Substitutions in a minibinder against an mRNA interferase

The target is an mRNA interferase from Bacillota, a type of bacterial toxin that cleaves RNA. Its site spans strand residues, neighboring loops and a little helix, mixing charged and nonpolar side chains with exposed backbone.

Target sequence: MKRGEVYLADLSPVQGSEQGGKRPVVIIQNNVGNRHSPTVIVAAITGKINKAKIPTHVEISKEAYKLDMDSVILLEQIRTVDKTRLQEKLTYLDEDKMREVNEALKVSLELEPKKKRKKNKTNRK

The starting binder has 63 residues and meets the site with two helices and the loop between them.

Starting sequence: SDEALLAEIYAQIRILRRARRYLRGPSPEDGWLADYSIEEVERSYREHRARLRRALREWARRH

Predicted complex (target, then binder):
């Protein structure tokens, strides 16, 4: 299991608006963790494509990535799951697509400020 | 390369098997494929079948 690989996973049970059922997930955990932990961190993949651009969503073309259906990676639907939830490896994402995933993750988790034009200096305290 | 062509062939075979299994008995527990209409899954099945046929013809041409 390596970062960028896409597996079919059973995400049930879930509650509310959580993404559940048998669906693809992409591994977003670093490869040191992937080697040494009984768990992995994943992002859910859905077929429910939103027309509005959402900065935490990354599209996957079925043609470009050997995937069953055109799909969307939801970087706001991240989970830690036991490796035993991962079933069949479906495909793997190239470096260009994983760069898109990384940017969406940064947005989802607010890891970098997006609006530097606010003209305020970084707060040191 | 022959490795890339074989990878395409195997990927398409697995995709077609999953689509056939789903189309025989669609269930909400299938999650991802249940996000699509049956017509969308059937259309994708035909597209992937065409991709497999093309890859198999290319394999036969090489060997």
């Amino acid at each position: 299991m390596k970062r960028g690989e896409v597996y079919l996973a059973d995400l049930s049970p879930v509650q509310g608006s959580e993404q559940g059922g048998k669906r693809p997930v992409v591994i977003i955990q670093n490869n040191v963790g992937n080697r040494h932990s009984p768990t992995v961190i994943v992002a859910a993949i859905t077929g429910k494509i939103n027309k509005a651009k959402i900065p935490t969503h990354v599209e996957i073309s079925k043609e470009a990535y050997k995937l069953d259906m055109d799909s969307v990676i939801l970087l706001e639907q991240i989970r830690t799951v036991d490796k035993t939830r991962l079933q069949e490896k479906l495909t793997y994402l190239d470096e260009d697509k994983m760069r898109e995933v990384n940017e969406a993750l940064k947005v989802s988790l607010e890891l970098e400020p997006k609006k530097k034009r606010k003209k305020n200096k970084t707060n040191r305290k | 390369s022959d490795e890339a062509l074989l990878a395409e062939i195997y990927a398409q075979i697995r995709i077609l098997r999953r689509a056939r299994r789903y189309l025989r008995g669609p269930s909400p527990e299938d999650g991802w494929l249940a996000d699509y209409s049956i017509e969308e899954v059937e259309r994708s099945y035909r597209e992937h079948r065409a991709r497999l046929r093309r890859a198999l013809r290319e394999w036969a041409r090489r060997h």

All structures and binding effects here are computed, not measured. Each variant is compared with the parent, the best design so far.

What do S44D and E47D do in the second helix? Binder S44 hydrogen-bonds to the target's D68 backbone and touches M69, while E47 pairs with target K62. The variant is predicted to bind far worse. Both aspartates pair with K62, but binder H48 loses its bond to the target's L67 backbone, so the crowded acids may disturb the local fit.

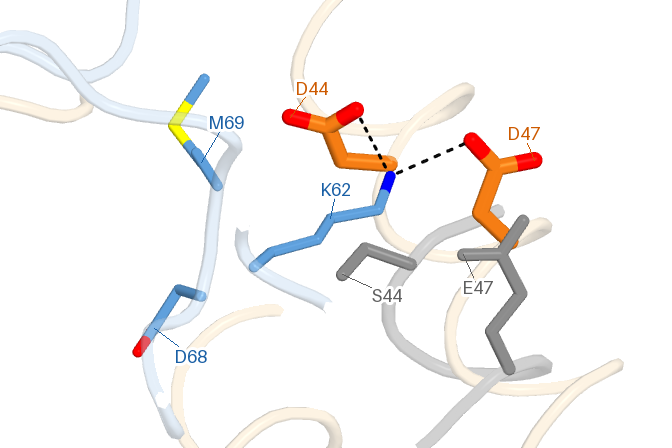
S44D and E47D near target K62, D68 and M69, with old side chains gray, new ones orange and target residues blue. The close-ups each come from a single predicted structure, whose polar contacts are dashed; the text goes by what most predictions agree on, which may be fewer bonds.

How does R18Y fare in the first helix? Binder R18 forms salt bridges with target D68 and E88 and rests against L90. The substitution is predicted to destabilize the complex greatly. Tyrosine reaches target L8 instead, and having no charge, it probably cannot compensate for the lost bridges.

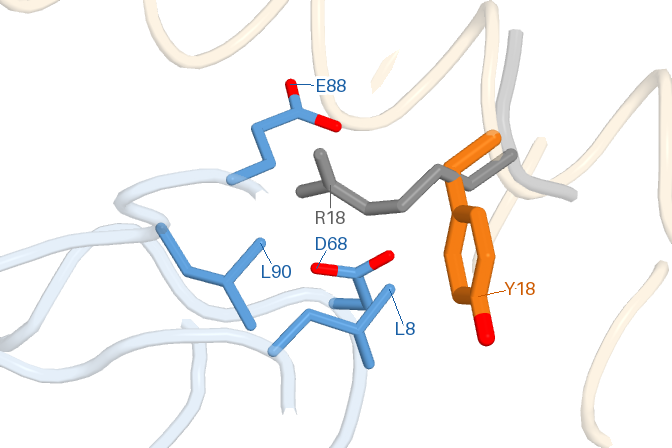
R18Y with target L8, D68, E88 and L90.

What about D35Y with H48M? The binder's loop residue D35 pairs with target R23, hydrogen-bonds to T46 and the G47 backbone, and touches K48. Binder H48 bonds to the backbone of target L67 and D68. This pair is far inferior by the score. No reliable pose emerges, so neither substitution can be singled out.

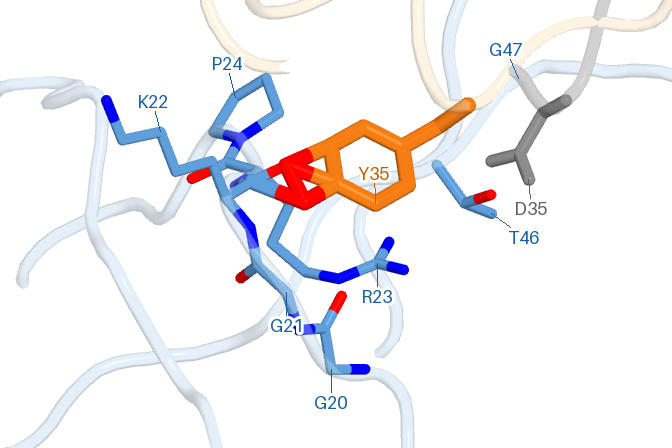
D35Y with target K22, R23, T46 and G47.

What happens with E29D, D30E and H48N? Binder E29 bonds backbone to backbone with target K22, D30 grazes that lysine, and H48 holds the target's L67 and D68 backbone. The combination is computed to be unfavorable. Both loop acids lose steady contact, N48 bonds to target K62 instead, and binder W32 loses target L67 and S71, suggesting a loosened loop.

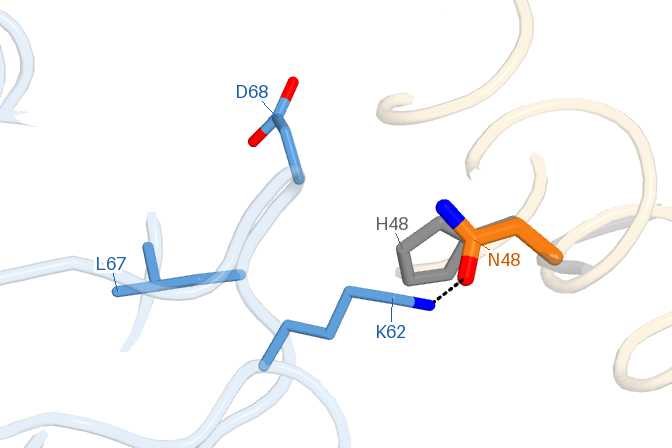
H48N with target K62, L67 and D68.

What does Y36F change? In the loop, binder Y36 lies against target G47 and M69 and hydrogen-bonds to S71 and the D70 backbone. Predicted binding is about the same, and the parent stays. Phenylalanine keeps the packing without the hydrogen bonds, which suggests that the hydroxyl adds little.

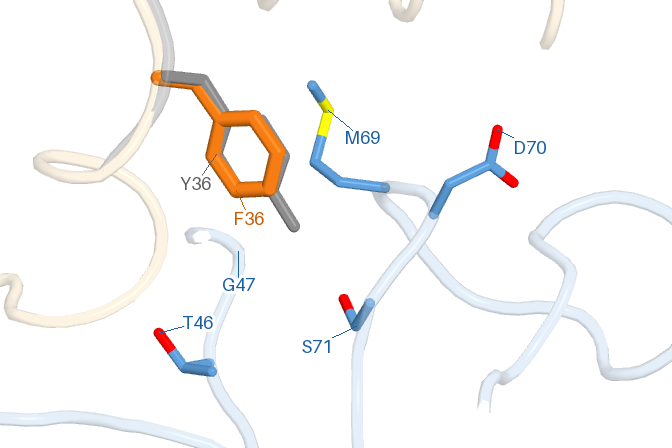
Y36F with target G47, M69, D70 and S71.

And I15V with Y36I? Binder I15, in the first helix, nestles against target L67 and D68, while Y36 covers G47 and M69. Together they are predicted to bind much worse. The model finds no trustworthy placement; both side chains shrink, and lost packing at either could be responsible.

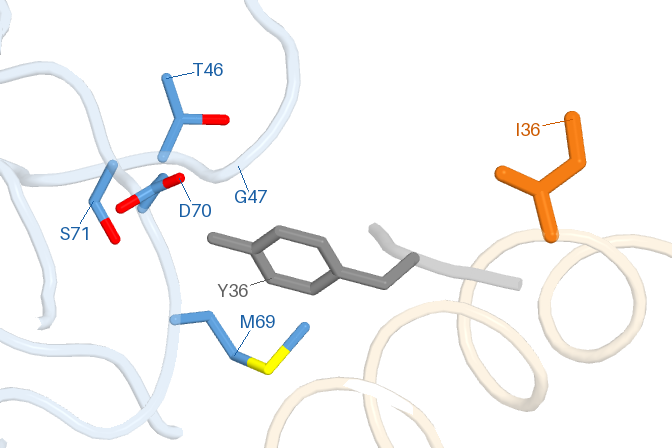
Y36I, laid onto the parent's pose, with target G47, M69, D70 and S71.

How does R18K compare? The binder's arginine bridges target D68 and E88, and lysine carries the same charge. The result is computed to be highly unfavorable, with no dependable pose. Charge alone seems insufficient, perhaps because arginine's broad, flat tip can engage both acids at once.

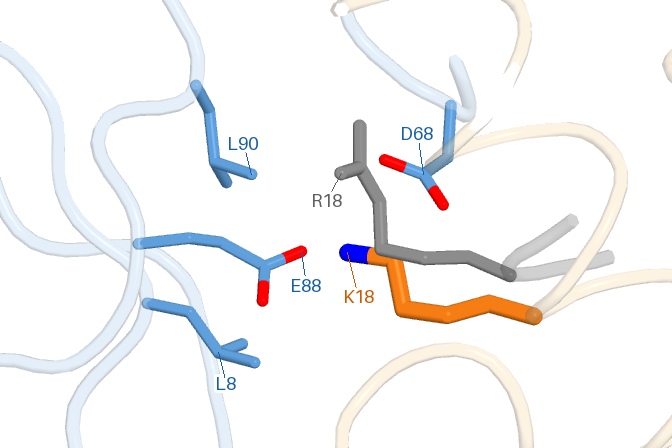
R18K with target L8, D68, E88 and L90.

What follows from R14N, D30E and D35H? Binder R14, in the first helix, pairs with target E88, D30 brushes K22, and D35 engages R23, T46 and G47. The variant is inferior by the score. N14 hardly reaches E88, E30 remains peripheral, and H35 keeps only a hydrogen bond to R23. Binder E29 and Y36 also lose bonds, so the cost may be shared.

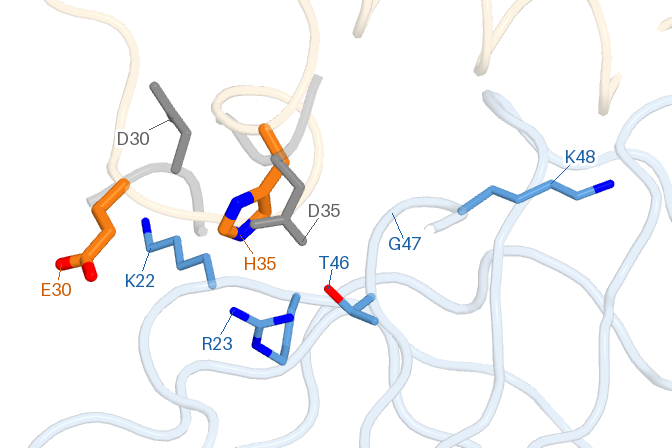
D35H and D30E with target K22, R23, T46 and G47.

What of A11S, D35E and Y36W? Binder A11 touches target K66, D35 bonds to R23, T46 and G47, and Y36 sits over G47 and M69. These substitutions are predicted to destabilize the complex. S11 keeps its contact and E35 its polar bonds, though E35 packs less. W36 still covers its patch but makes no hydrogen bonds, and binder W32 loses its bond to target S71. Larger side chains may shift the loop.

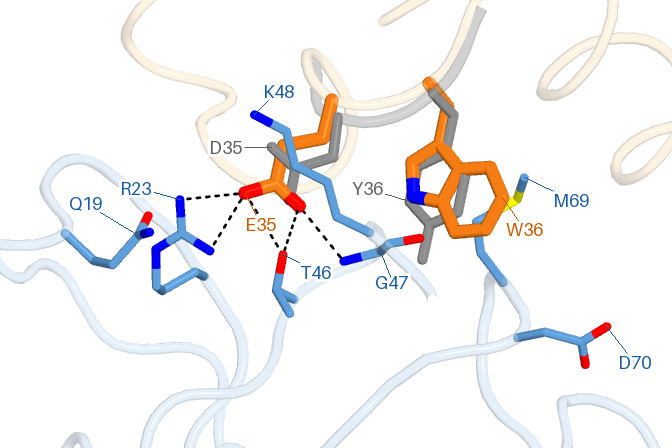
D35E and Y36W with target R23, T46, G47, M69 and D70.

Where do R18A and D35S lead? Binder R18 pairs with target D68 and E88, and D35 with target R23. Predicted binding is far worse, and no convincing pose is found. Given the other variants at position 18, losing the arginine could be explanation enough.

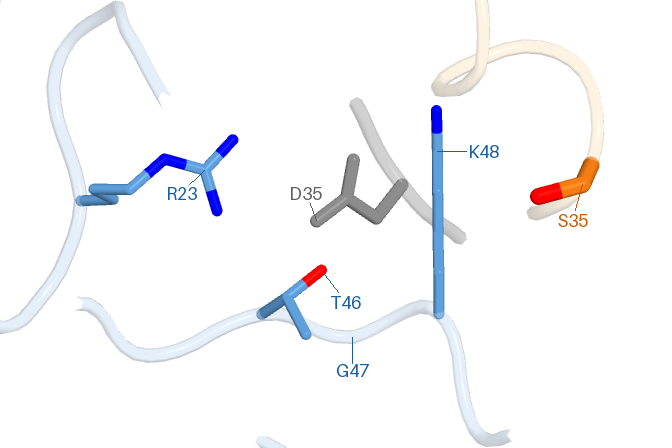
D35S, laid onto the parent's pose, with target R23, T46, G47 and K48.

How do D30N and E47K turn out? Binder D30 skims target K22, and E47 forms a salt bridge with target K62. By the score, the variant is greatly inferior. N30 has no steady contact, binder E29 and W32 lose contacts, and K47 puts a positive charge beside K62. Repulsion is a likely contributor, though it is not tested alone.

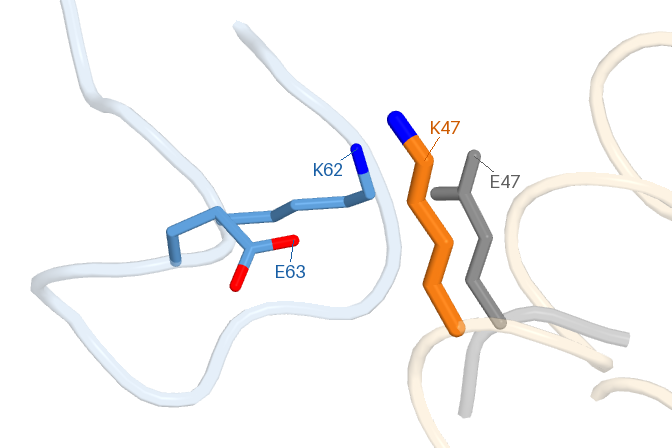
E47K with target K62 and E63.

What does R18W give? Besides its salt bridges, binder R18 leans on the target's nonpolar L90. Tryptophan is computed to be very unfavorable and leaves the pose uncertain. As with tyrosine, a ring appears to be a poor partner for the acids D68 and E88.

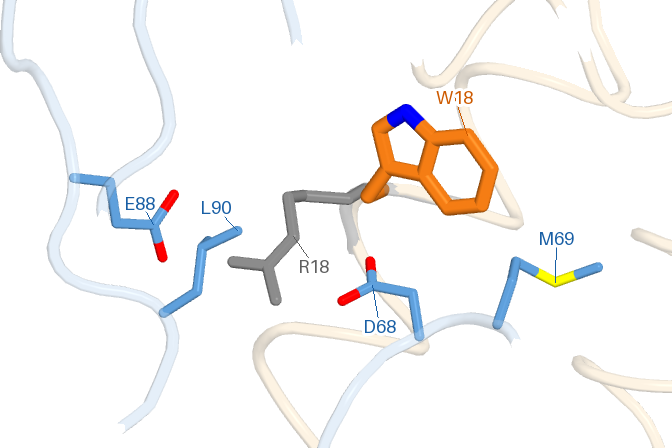
R18W, laid onto the parent's pose, with target D68, M69, E88 and L90.

What is the effect of Y36M? The binder's Y36 ring spans target G47 and M69. This variant is predicted to bind far worse. Methionine touches only M69, which binder L33 now contacts and S44 leaves. Since phenylalanine is tolerated, a flat ring covering G47 is probably what matters.

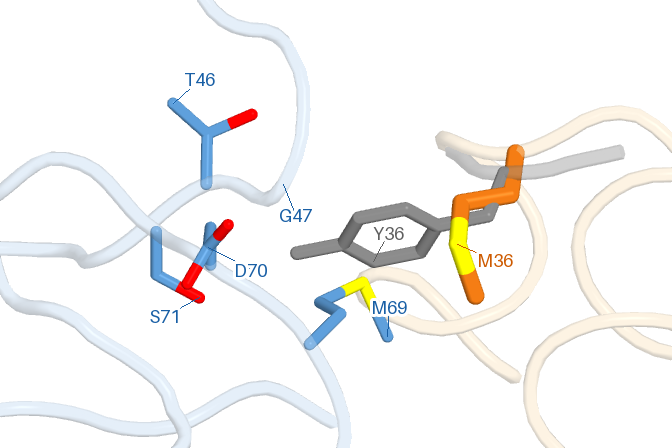
Y36M with target G47, M69, D70 and S71.

And L33P with Y36G? Binder L33 only grazes target M69, while Y36 lies against both M69 and G47. The pair is predicted to destabilize the complex severely, and no credible pose results. Glycine removes the ring and proline restricts the backbone, so either could upset the loop.

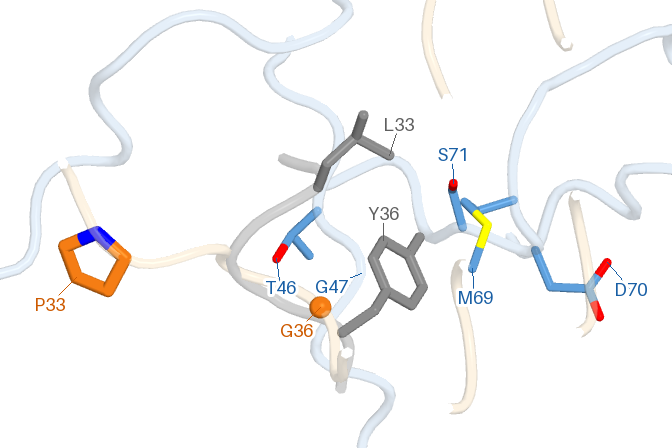
Y36G and L33P, laid onto the parent's pose, with target G47, M69, D70 and S71.

What do A7D and E29D bring? Binder A7, in the first helix, just brushes target K66, and E29 shares a backbone bond with target K22. The variant is predicted to bind better and becomes the parent. Both contacts persist, and binder G31 gains a backbone hydrogen bond to target R23. The loop may sit better, or D7 may attract K66 from a distance. E29D also appears in an earlier, inferior variant, so credit remains uncertain.

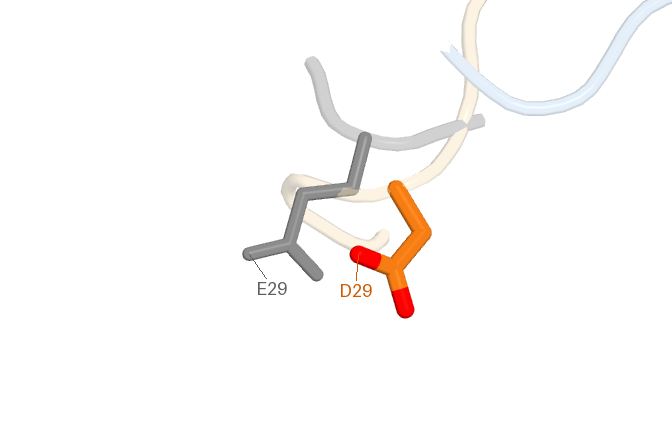
Close-up of E29D, with no target residue near enough to be drawn.

How does L33Y fare on this parent? The binder's leucine makes only glancing contact with target M69. The substitution is computed to be favorable and is carried forward. Tyrosine rests against target D68 and hydrogen-bonds to it, probably putting an underused position to work.

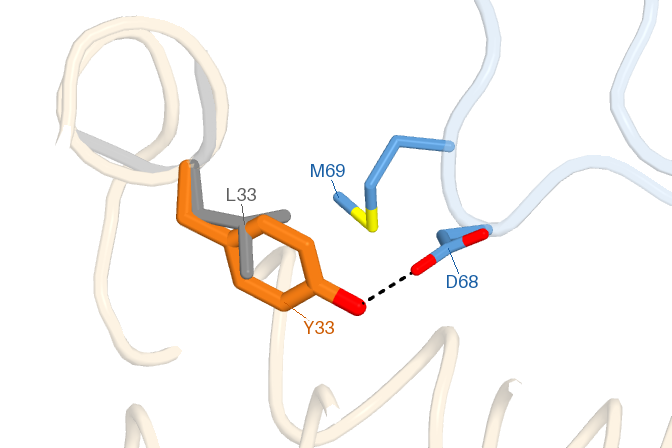
L33Y with target D68 and M69.

What happens with A19M, D35Q and S44A? Binder A19, in the first helix, has no steady contact, D35 engages target R23, T46 and G47, and S44 bonds to the target's D68 backbone. The variant is superior by the score, and all three are kept. M19 reaches target D68, A44 fits against K62 and M69, and binder Y33 now touches M69 too. Q35 gives up the salt bridge but keeps the bonds to T46 and G47. Added packing may outweigh the lost polar contacts, though no substitution is isolated.

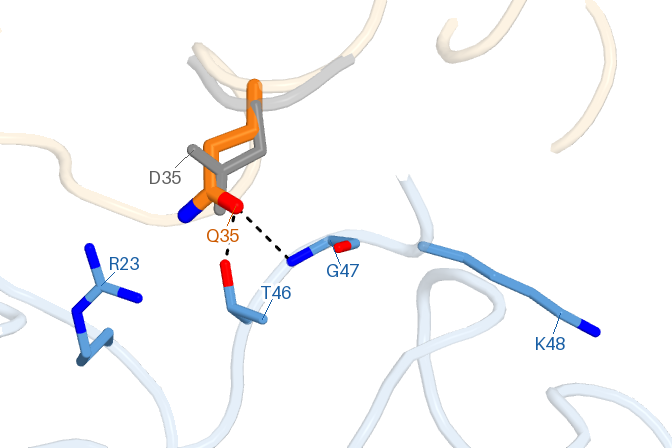
D35Q with target R23, T46, G47 and K48.

This design, carrying A7D, A19M, E29D, L33Y, D35Q and S44A, is the best overall. It is predicted to bind far better than the start, with a confidently modelled interface.

Final sequence: SDEALLDEIYAQIRILRRMRRYLRGPSPDDGWYAQYSIEEVERAYREHRARLRRALREWARRH

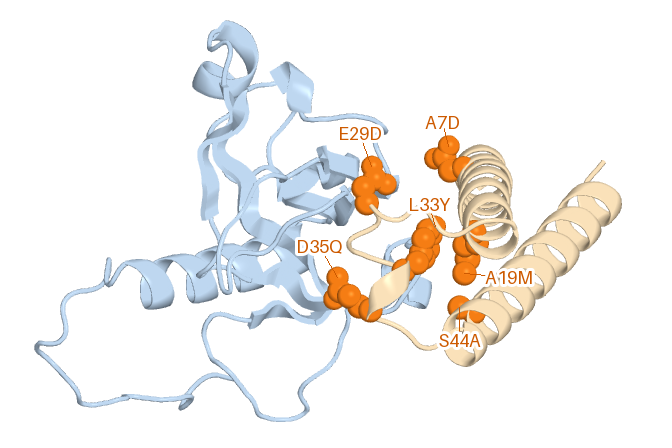
The final complex, with the target pale blue, the binder pale orange and the substituted side chains as orange spheres.

What, then, does this target want? The predictions favor arginine at binder position 18, between target D68 and E88, and a tyrosine or phenylalanine ring at 36, over target G47 and M69. Tyrosine at 33 adds a bond to target D68. With less certain individual credit, they favor an acid at 47 facing target K62, a hydrogen-bonding side chain such as glutamine at 35, methionine at 19 and a small neutral residue at 44.

The modelled interface also rests on binder I15 and W32 against target L67 and D68, on H48 and R51 bonding to target backbone, and on backbone bonds from D29 and G31 to target K22, though W32, G31 and R51 are never varied. The predictions argue against replacing R18, even with lysine, removing the ring at 36, or placing a positive charge beside target K62.